Editing an antibody Fv against 60S ribosomal protein L36

The target, 60S ribosomal protein L36, had this sequence: MCRQIAREVVGLAPYERRILDMIKTGGSSADKRIYKFAKRRLGSHKRALAKREDIKNVNSQQRARAAAH

The starting Fv, numbered sequentially along each of VH and VL, was: VH: EVQLQQSGPELVKPGASVKMSCKASGYTFTDYFIHWNKQSHGKSLEWIGYIDGDGDATGYNHKFKGKATLTVDKSSSTAYMDVRTLTSEDSAVYYCGREEDFAIAYWGQGTTLTVSS VL: DVLMTQTPLSLPVSLGDQASISCRSSQTEHPELLRLLLEWYLQKPGQSPKLLIYKASNRASGVPDRFSGSGSGTDFTLKISRVEAEDLGVYYCFQSFQVPFTFGGGTKLEIK

In silico complex, binder last:
Amino acid sequence: MCRQIAREVVGLAPYERRILDMIKTGGSSADKRIYKFAKRRLGSHKRALAKREDIKNVNSQQRARAAAH
Amino acid sequence: EVQLQQSGPELVKPGASVKMSCKASGYTFTDYFIHWNKQSHGKSLEWIGYIDGDGDATGYNHKFKGKATLTVDKSSSTAYMDVRTLTSEDSAVYYCGREEDFAIAYWGQGTTLTVSS
Amino acid sequence: DVLMTQTPLSLPVSLGDQASISCRSSQTEHPELLRLLLEWYLQKPGQSPKLLIYKASNRASGVPDRFSGSGSGTDFTLKISRVEAEDLGVYYCFQSFQVPFTFGGGTKLEIK
Repeated sequence: MCRQIAREVVGLAPYERRILDMIKTGGSSADKRIYKFAKRRLGSHKRALAKREDIKNVNSQQRARAAAH
Repeated sequence: EVQLQQSGPELVKPGASVKMSCKASGYTFTDYFIHWNKQSHGKSLEWIGYIDGDGDATGYNHKFKGKATLTVDKSSSTAYMDVRTLTSEDSAVYYCGREEDFAIAYWGQGTTLTVSS
Repeated sequence: DVLMTQTPLSLPVSLGDQASISCRSSQTEHPELLRLLLEWYLQKPGQSPKLLIYKASNRASGVPDRFSGSGSGTDFTLKISRVEAEDLGVYYCFQSFQVPFTFGGGTKLEIK
């Protein structure tokens, strides 16, 4: 659990950090732009959707941790 | 090499509609968004909207909702913009541009629209 | 709508001078994130705009290193360390942070 959280926050690749930043700036209206960006990096529809959802989960965990202090 | 070839100049009367095109080559059309921008003579650029290359996602500047309609034809790798109910205020150069890393990295040569009374 | 204000409107220079162009946004929800979606474009006379800088400070492919972008929050700057004739034209900042995406009013770089 602690290793997984640390990797998702600290160990993000540059393009994954870009996705995280875009999630923070846009709501659901940015989802397709984020997907297209991820697909270009990963080359796969399935991997792009999975990555977007993974980073959305990272964002949710960061927000939950910030709320708990 | 990425290229965006826009349709030629248009001279139209007020009240008409025009449909201009942006033909893409050198990349996988359905993987990228196309943006449309307007530049009236002597003025800055205005963002109109974007459409993805597979045609199922759009975003519009509220100033152009109902005025401009963005579509694509995947089989010809071509983006289209239809501008309705033309007035002299629609006279401008219109640019298409392909998004790369959330910036407009490639631009077409522009289509000049003149709406003449 | 986010207003992008550029200064100066006209910037006369001699070749070889340093040029500095300012872009300031109106208030946004998360100004600390604006730099991630802040670009600079150059439109040379009779040409389409061309991307110079993205993410406020990253040079686009093929852009000479005499161009540099900086800034954070709502204030951004484009600098040209040694102006060349090919640098003349109108410079636009652009935000794609908040719909509608908006350009600055432009800064014309010209020879005095």

All structures and binding outcomes here were computed, and none was measured by experiment.

Mutant 1 was VH D56S + VL F97G. VH D56, in CDR-H2, formed a salt bridge with target K32, and VL F97, in CDR-L3, packed against target T25. The pair was predicted to favor complex formation and became the parent sequence. Serine hydrogen-bonded to target K32, while glycine only grazed target T25. Elsewhere, VH D31 lost its salt bridge to target K39, and VH D52 its packing against target K36. These contacts did not explain the gain, but they suggested that both old side chains were dispensable.

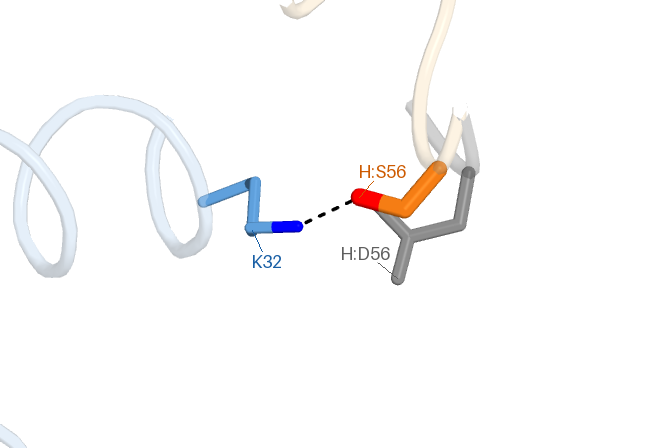
VH D56S beside target K32, with the old side chain gray, the new one orange and target residues blue. Dashes in these pictures mark polar contacts in a single prediction; only those that persist from model to model count as bonds in the text.

Mutant 2 was VH F33Q. This CDR-H1 phenylalanine lay against target K32, R33 and K36. The edit was flagged as a possible large affinity loss and was dropped. The mutant could not be placed on the target with confidence. Lysine and arginine carry their charges on long hydrocarbon stems, which probably rested better on a flat ring than on a flexible, polar glutamine.

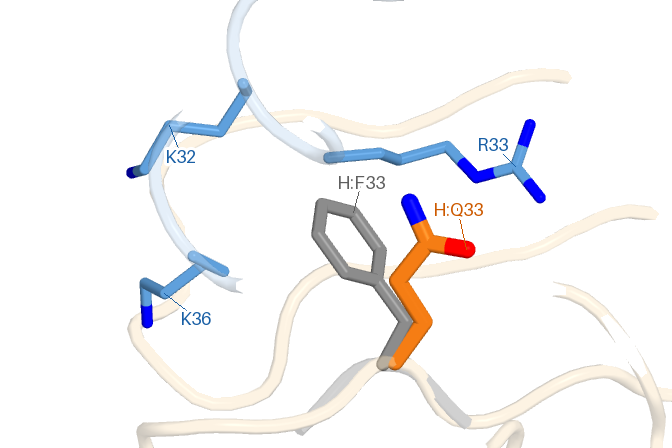
VH F33Q, overlaid on the parent's pose, with target K32, R33 and K36.

Mutant 3 was VH D101Q + F102L, both in CDR-H3. VH D101 held target R18 through a salt bridge and a backbone hydrogen bond, and VH F102 packed against target R18, M22, R33 and F37. On this prediction, the pair would make binding far weaker, so the parent sequence stayed. No reliable binding arrangement emerged. Glutamine removed the charge facing the arginine and leucine offered less surface than the ring, and either change could have been responsible.

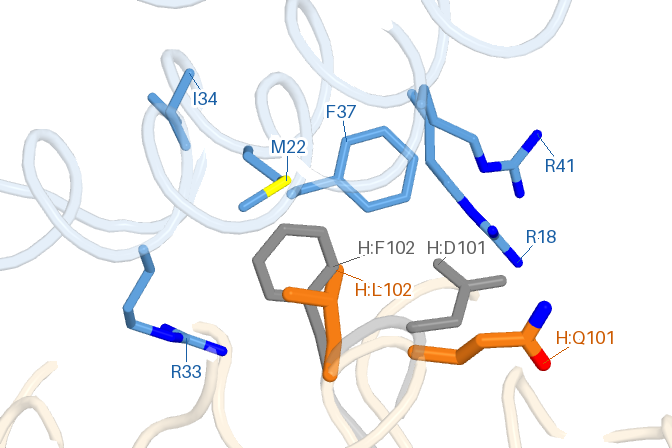
VH D101Q + F102L near target R18, M22, R33 and F37.

Mutant 4 was VH Y50F + D52G, in CDR-H2. VH Y50 packed against target R33, and VH D52 formed salt bridges with target K32 and K36. The model said the pair greatly weakened the interface, and it was discarded. The complex's geometry became uncertain. Glycine removed a carboxylate and could have loosened the loop, a more drastic change than losing the tyrosine hydroxyl, though the effects were not separated.

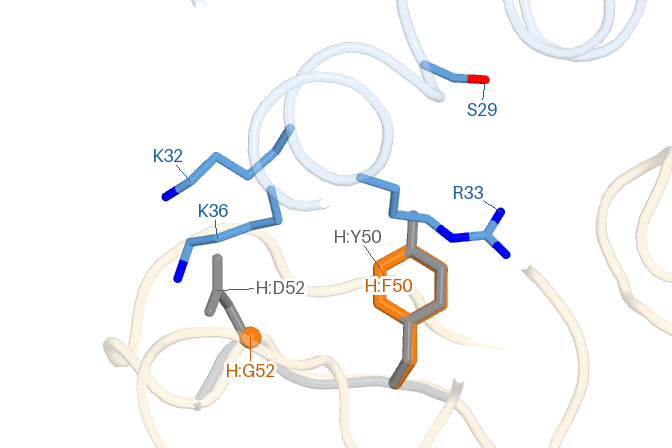
VH Y50F + D52G, overlaid on the parent's pose, with target K32, R33 and K36.

Mutant 5 was VH D54P. This CDR-H2 aspartate also paired with target K32 and K36. We expected binding far weaker than the parent sequence's, and the edit was not kept. The prediction gave no dependable pose. Proline cannot form a salt bridge and restricts the backbone, so lost charge, a distorted loop or both were plausible causes.

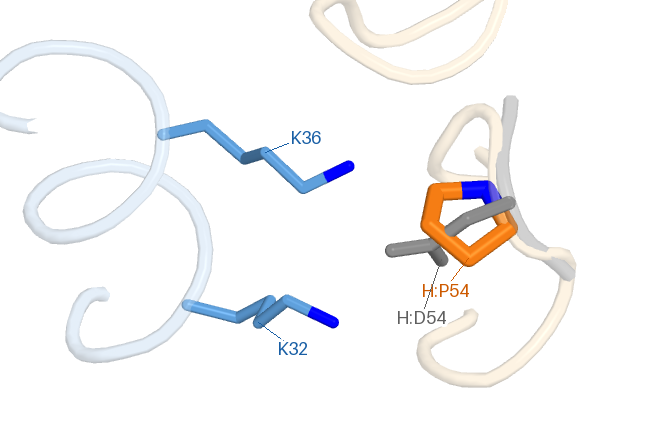
VH D54P, overlaid on the parent's pose, with target K32 and K36.

Mutant 6 was VH Y50W + VL H30W. VH Y50 rested against target R33, while VL H30, in CDR-L1, only brushed target K24. The pair likely disfavored complex formation strongly, and the parent sequence was retained. With no trustworthy pose, the new contacts were unknown. Tryptophan is larger than either old residue, so crowding at one or both sites was a reasonable guess.

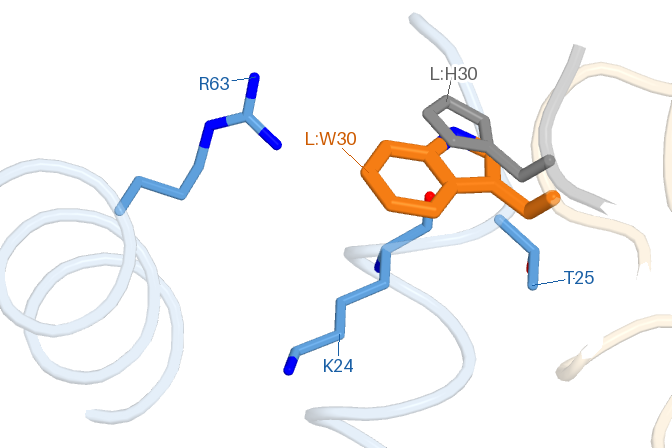
VL H30W near target K24 and T25.

Mutant 7 was VH Y32K + D54Y. VH Y32, in CDR-H1, packed against target R40, and VH D54 bridged target K32 and K36. The pair drew a flag for a possible large affinity loss and was set aside. Its position on the target was unresolved. Both edits made the Fv more positive opposite basic residues, which probably worked against binding. Like proline earlier, tyrosine at VH 54 could not replace the aspartate's charge.

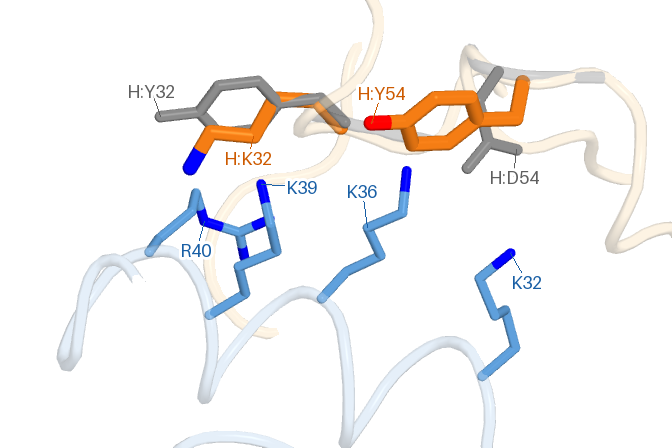
VH Y32K + D54Y, overlaid on the parent's pose, with target K32, K36, K39 and R40.

Mutant 8 was VH F33W + D52Y. VH F33 packed against target K32, R33 and K36, and VH D52 paired with the same lysines. By this prediction, binding would be much weaker, and neither edit was carried forward. The model found no convincing fit. Added bulk may have crowded this shared patch, and the mutant also lacked the VH D52 carboxylate, as mutant 4 had.

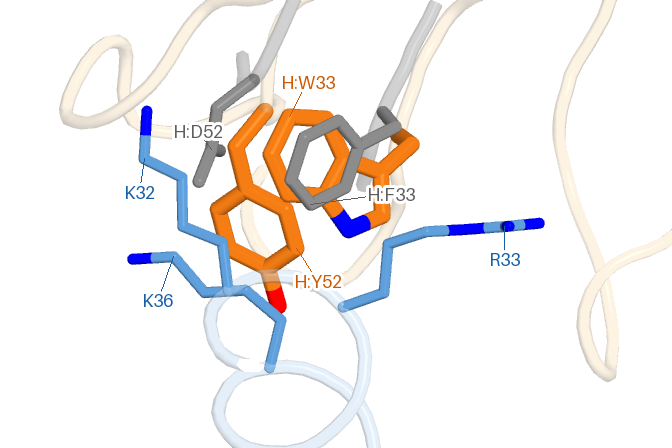
VH F33W + D52Y beside target K32, R33 and K36.

Mutant 9 was VL A60E + V99K. Neither VL A60, in CDR-L2, nor VL V99, in CDR-L3, touched the target consistently. The model said the pair strengthened the interface, and it became the parent sequence. VL E60 still made no steady contact, and VL K99 just reached target S29. New packing appeared between VH D52 and target K32, and between VH F102 and target I34. The benefit may have been indirect, and it could not be assigned to either edit.

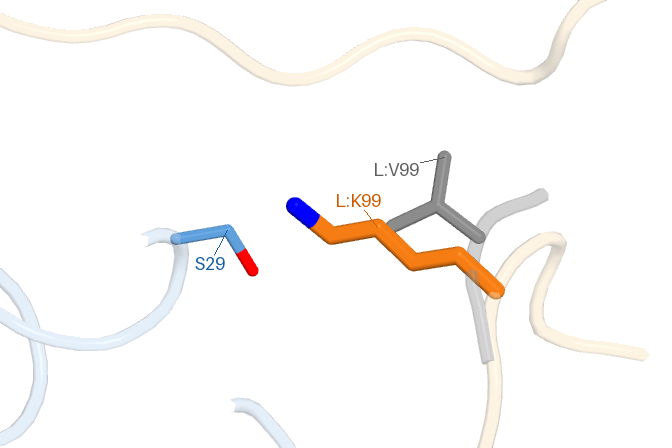
VL V99K near target S29.

Mutant 10 was VL L36D + L37F, in CDR-L1. VL L36 made a backbone hydrogen bond to target R18 and packed against target D21, while VL L37 lay against target M22 and T25. We expected binding on par with the parent sequence's, so the parent stayed. Aspartate kept the hydrogen bond but put a negative charge near target D21. Phenylalanine covered target D21, M22 and T25, and VL L33 also reached target D21. Meanwhile, VH F102 left target I34, and VL H30 lost a hydrogen bond to the backbone of target K24. Extra packing may have offset the repulsion and lost contacts.

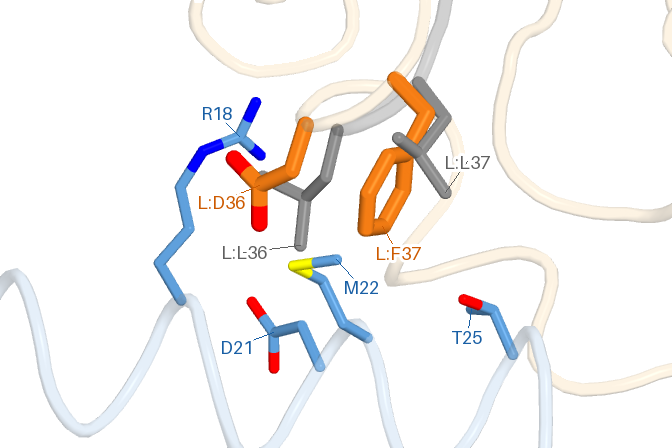
VL L36D + L37F with target R18, D21, M22 and T25.

Mutant 11 was VH D101Y + VL P31Y. VH D101 made its salt bridge and backbone hydrogen bond with target R18, whereas VL P31, in CDR-L1, had no consistent target contact. The pair was predicted to disfavor complex formation heavily and was dropped. No reliable pose was obtained. As in mutant 3, the acid facing target R18 was gone, although replacing the proline could also have reshaped CDR-L1.

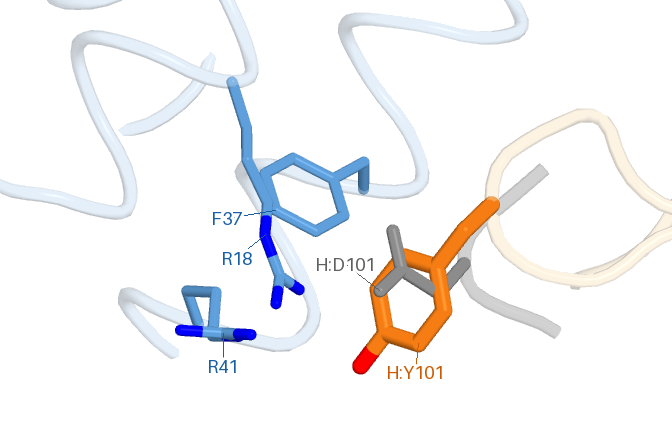
VH D101Y near target R18, F37 and R41.

Mutant 12 was VL L36A. The leucine packed against target D21, and its backbone hydrogen-bonded to target R18. The edit was flagged as a possible large affinity gain and became the parent sequence. Alanine kept the hydrogen bond, which needed no particular side chain, and gave up the packing. The extra VH packing seen in mutant 9 also disappeared. Fewer contacts thus accompanied a better prediction, perhaps because leucine had crowded target D21 or shielded its charge from water.

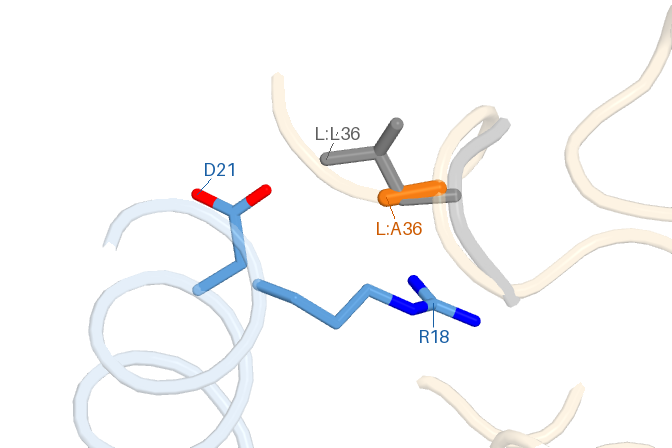
VL L36A with target R18 and D21.

Mutant 13 was VH D31P + S56N. VH D31, in CDR-H1, made a backbone hydrogen bond to target R40, and VH S56 hydrogen-bonded to target K32. On this prediction, the pair would weaken binding sharply, so it was discarded. The Fv's placement became uncertain. Proline may have bent CDR-H1 away from the target and also removed an acid near a basic patch. Asparagine can still hydrogen-bond, but it was not tested alone.

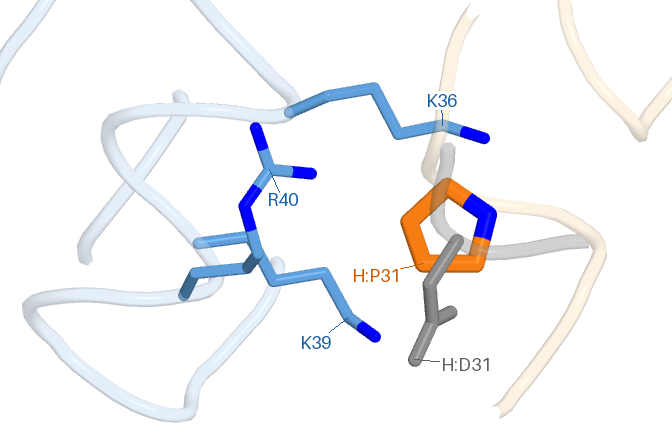
VH D31P, overlaid on the parent's pose, with target K36, K39 and R40.

Mutant 14 was VH F102W + VL K99H. VH F102 sat among target R18, M22, R33 and F37, while VL K99 skimmed target S29. The model said the pair severely weakened the interface, and the parent sequence was kept. The mutant lacked a credible pose. Together with the leucine in mutant 3, this suggested a site sized for phenylalanine, though both replacements came with another edit.

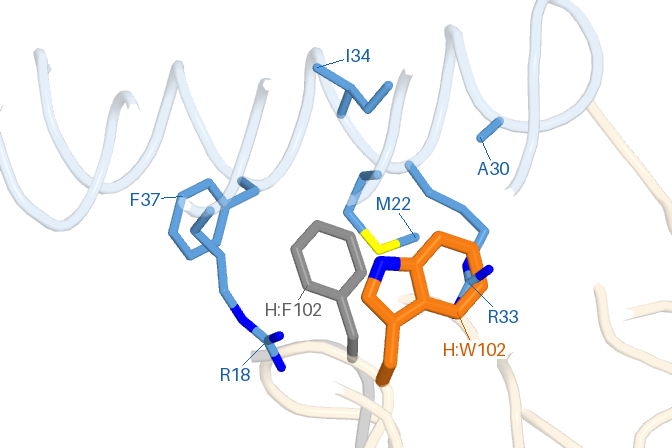
VH F102W, overlaid on the parent's pose, with target R18, M22, R33 and F37.

Mutant 15 was VH F33I + Y50F. VH F33 now packed against target K32 and R33, and VH Y50 against target R33. We expected much weaker binding than the parent sequence's, and the pair was not adopted. No well-defined complex was predicted. Branched isoleucine may have been a poor substitute for a flat ring. The tyrosine hydroxyl could also have mattered, since mutants 4 and 6 lacked it too.

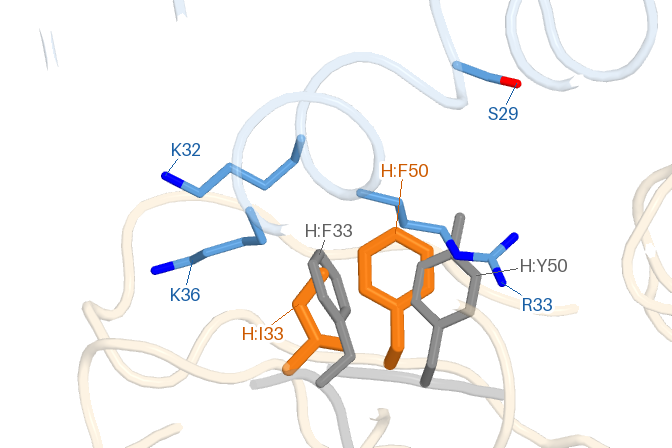
VH F33I + Y50F near target K32, R33 and K36.

Mutant 16 was VH Y32D + VL A36D. VH Y32 packed against target R40, and VL A36 made a backbone hydrogen bond to target R18. The pair likely disfavored complex formation by a wide margin and was dropped. VH D32 formed a salt bridge with target R40, but VH R98 now lay near that like charge. VL D36 kept its hydrogen bond while facing the negative target D21. The backbone hydrogen bond of VH D31 moved from target R40 to K36, VH F33 regained packing on target K36, and VH D101 lost its salt bridge to target R18. That loss and the repulsions probably outweighed the new contacts. Aspartate at VL 36 had been tolerated in mutant 10, but there it replaced the less favorable leucine and came with VL L37F.

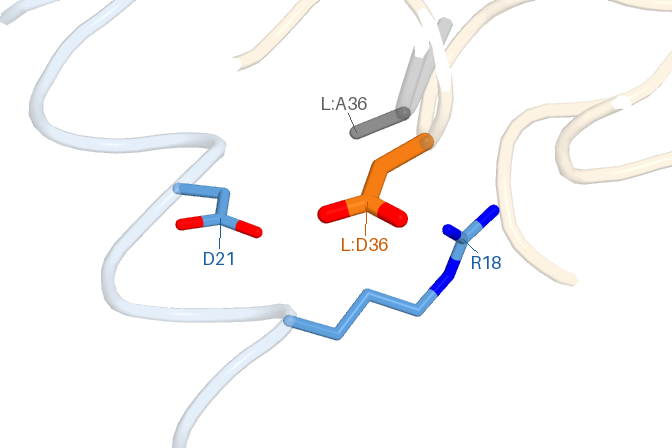
VL A36D with target R18 and D21.

The best design was mutant 12, which carried VH D56S and VL L36A + A60E + F97G + V99K. It had a confidently modelled interface and was predicted to bind far better than the starting Fv.

Its sequence was: VH: EVQLQQSGPELVKPGASVKMSCKASGYTFTDYFIHWNKQSHGKSLEWIGYIDGDGSATGYNHKFKGKATLTVDKSSSTAYMDVRTLTSEDSAVYYCGREEDFAIAYWGQGTTLTVSS VL: DVLMTQTPLSLPVSLGDQASISCRSSQTEHPELLRALLEWYLQKPGQSPKLLIYKASNRESGVPDRFSGSGSGTDFTLKISRVEAEDLGVYYCFQSGQKPFTFGGGTKLEIK

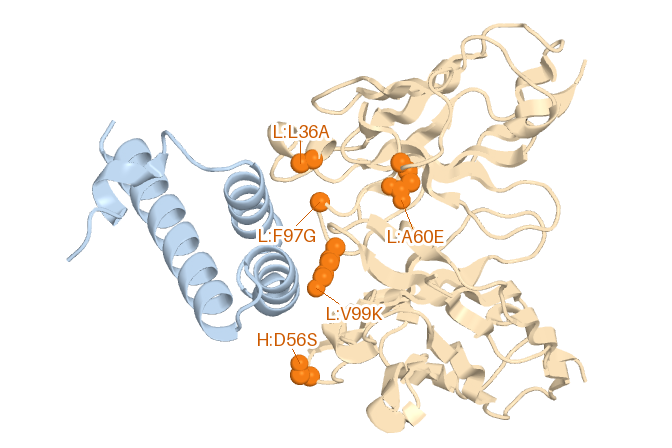
The final complex, with the target pale blue, the Fv pale orange and side chains that differ from the start as orange spheres.

Overall, the predictions favored meeting this basic, helical surface with well-placed acids and aromatic rings. VH D52 and D54 paired with target K32 and K36, VH D101 with target R18, and the unedited VH E99 with target R33. VH F33 and Y50 lay against target R33, VH Y32 against target R40, and VH F102 among target R18, M22, R33 and F37. The single edits at VH 33 and 54 gave the clearest support for keeping these residues, while the other evidence came from paired edits.

Toward the edge, the predictions favored a small, neutral alanine at VL 36 and accepted serine at VH 56 and glycine at VL 97. The leucines at VL 33 and 37 supplied packing around target T25. The changes to avoid, on these predictions, were removing the central acids, resizing the central rings, putting proline at VH 31 or 54, and placing bulk or negative charge at VL 36 beside target D21.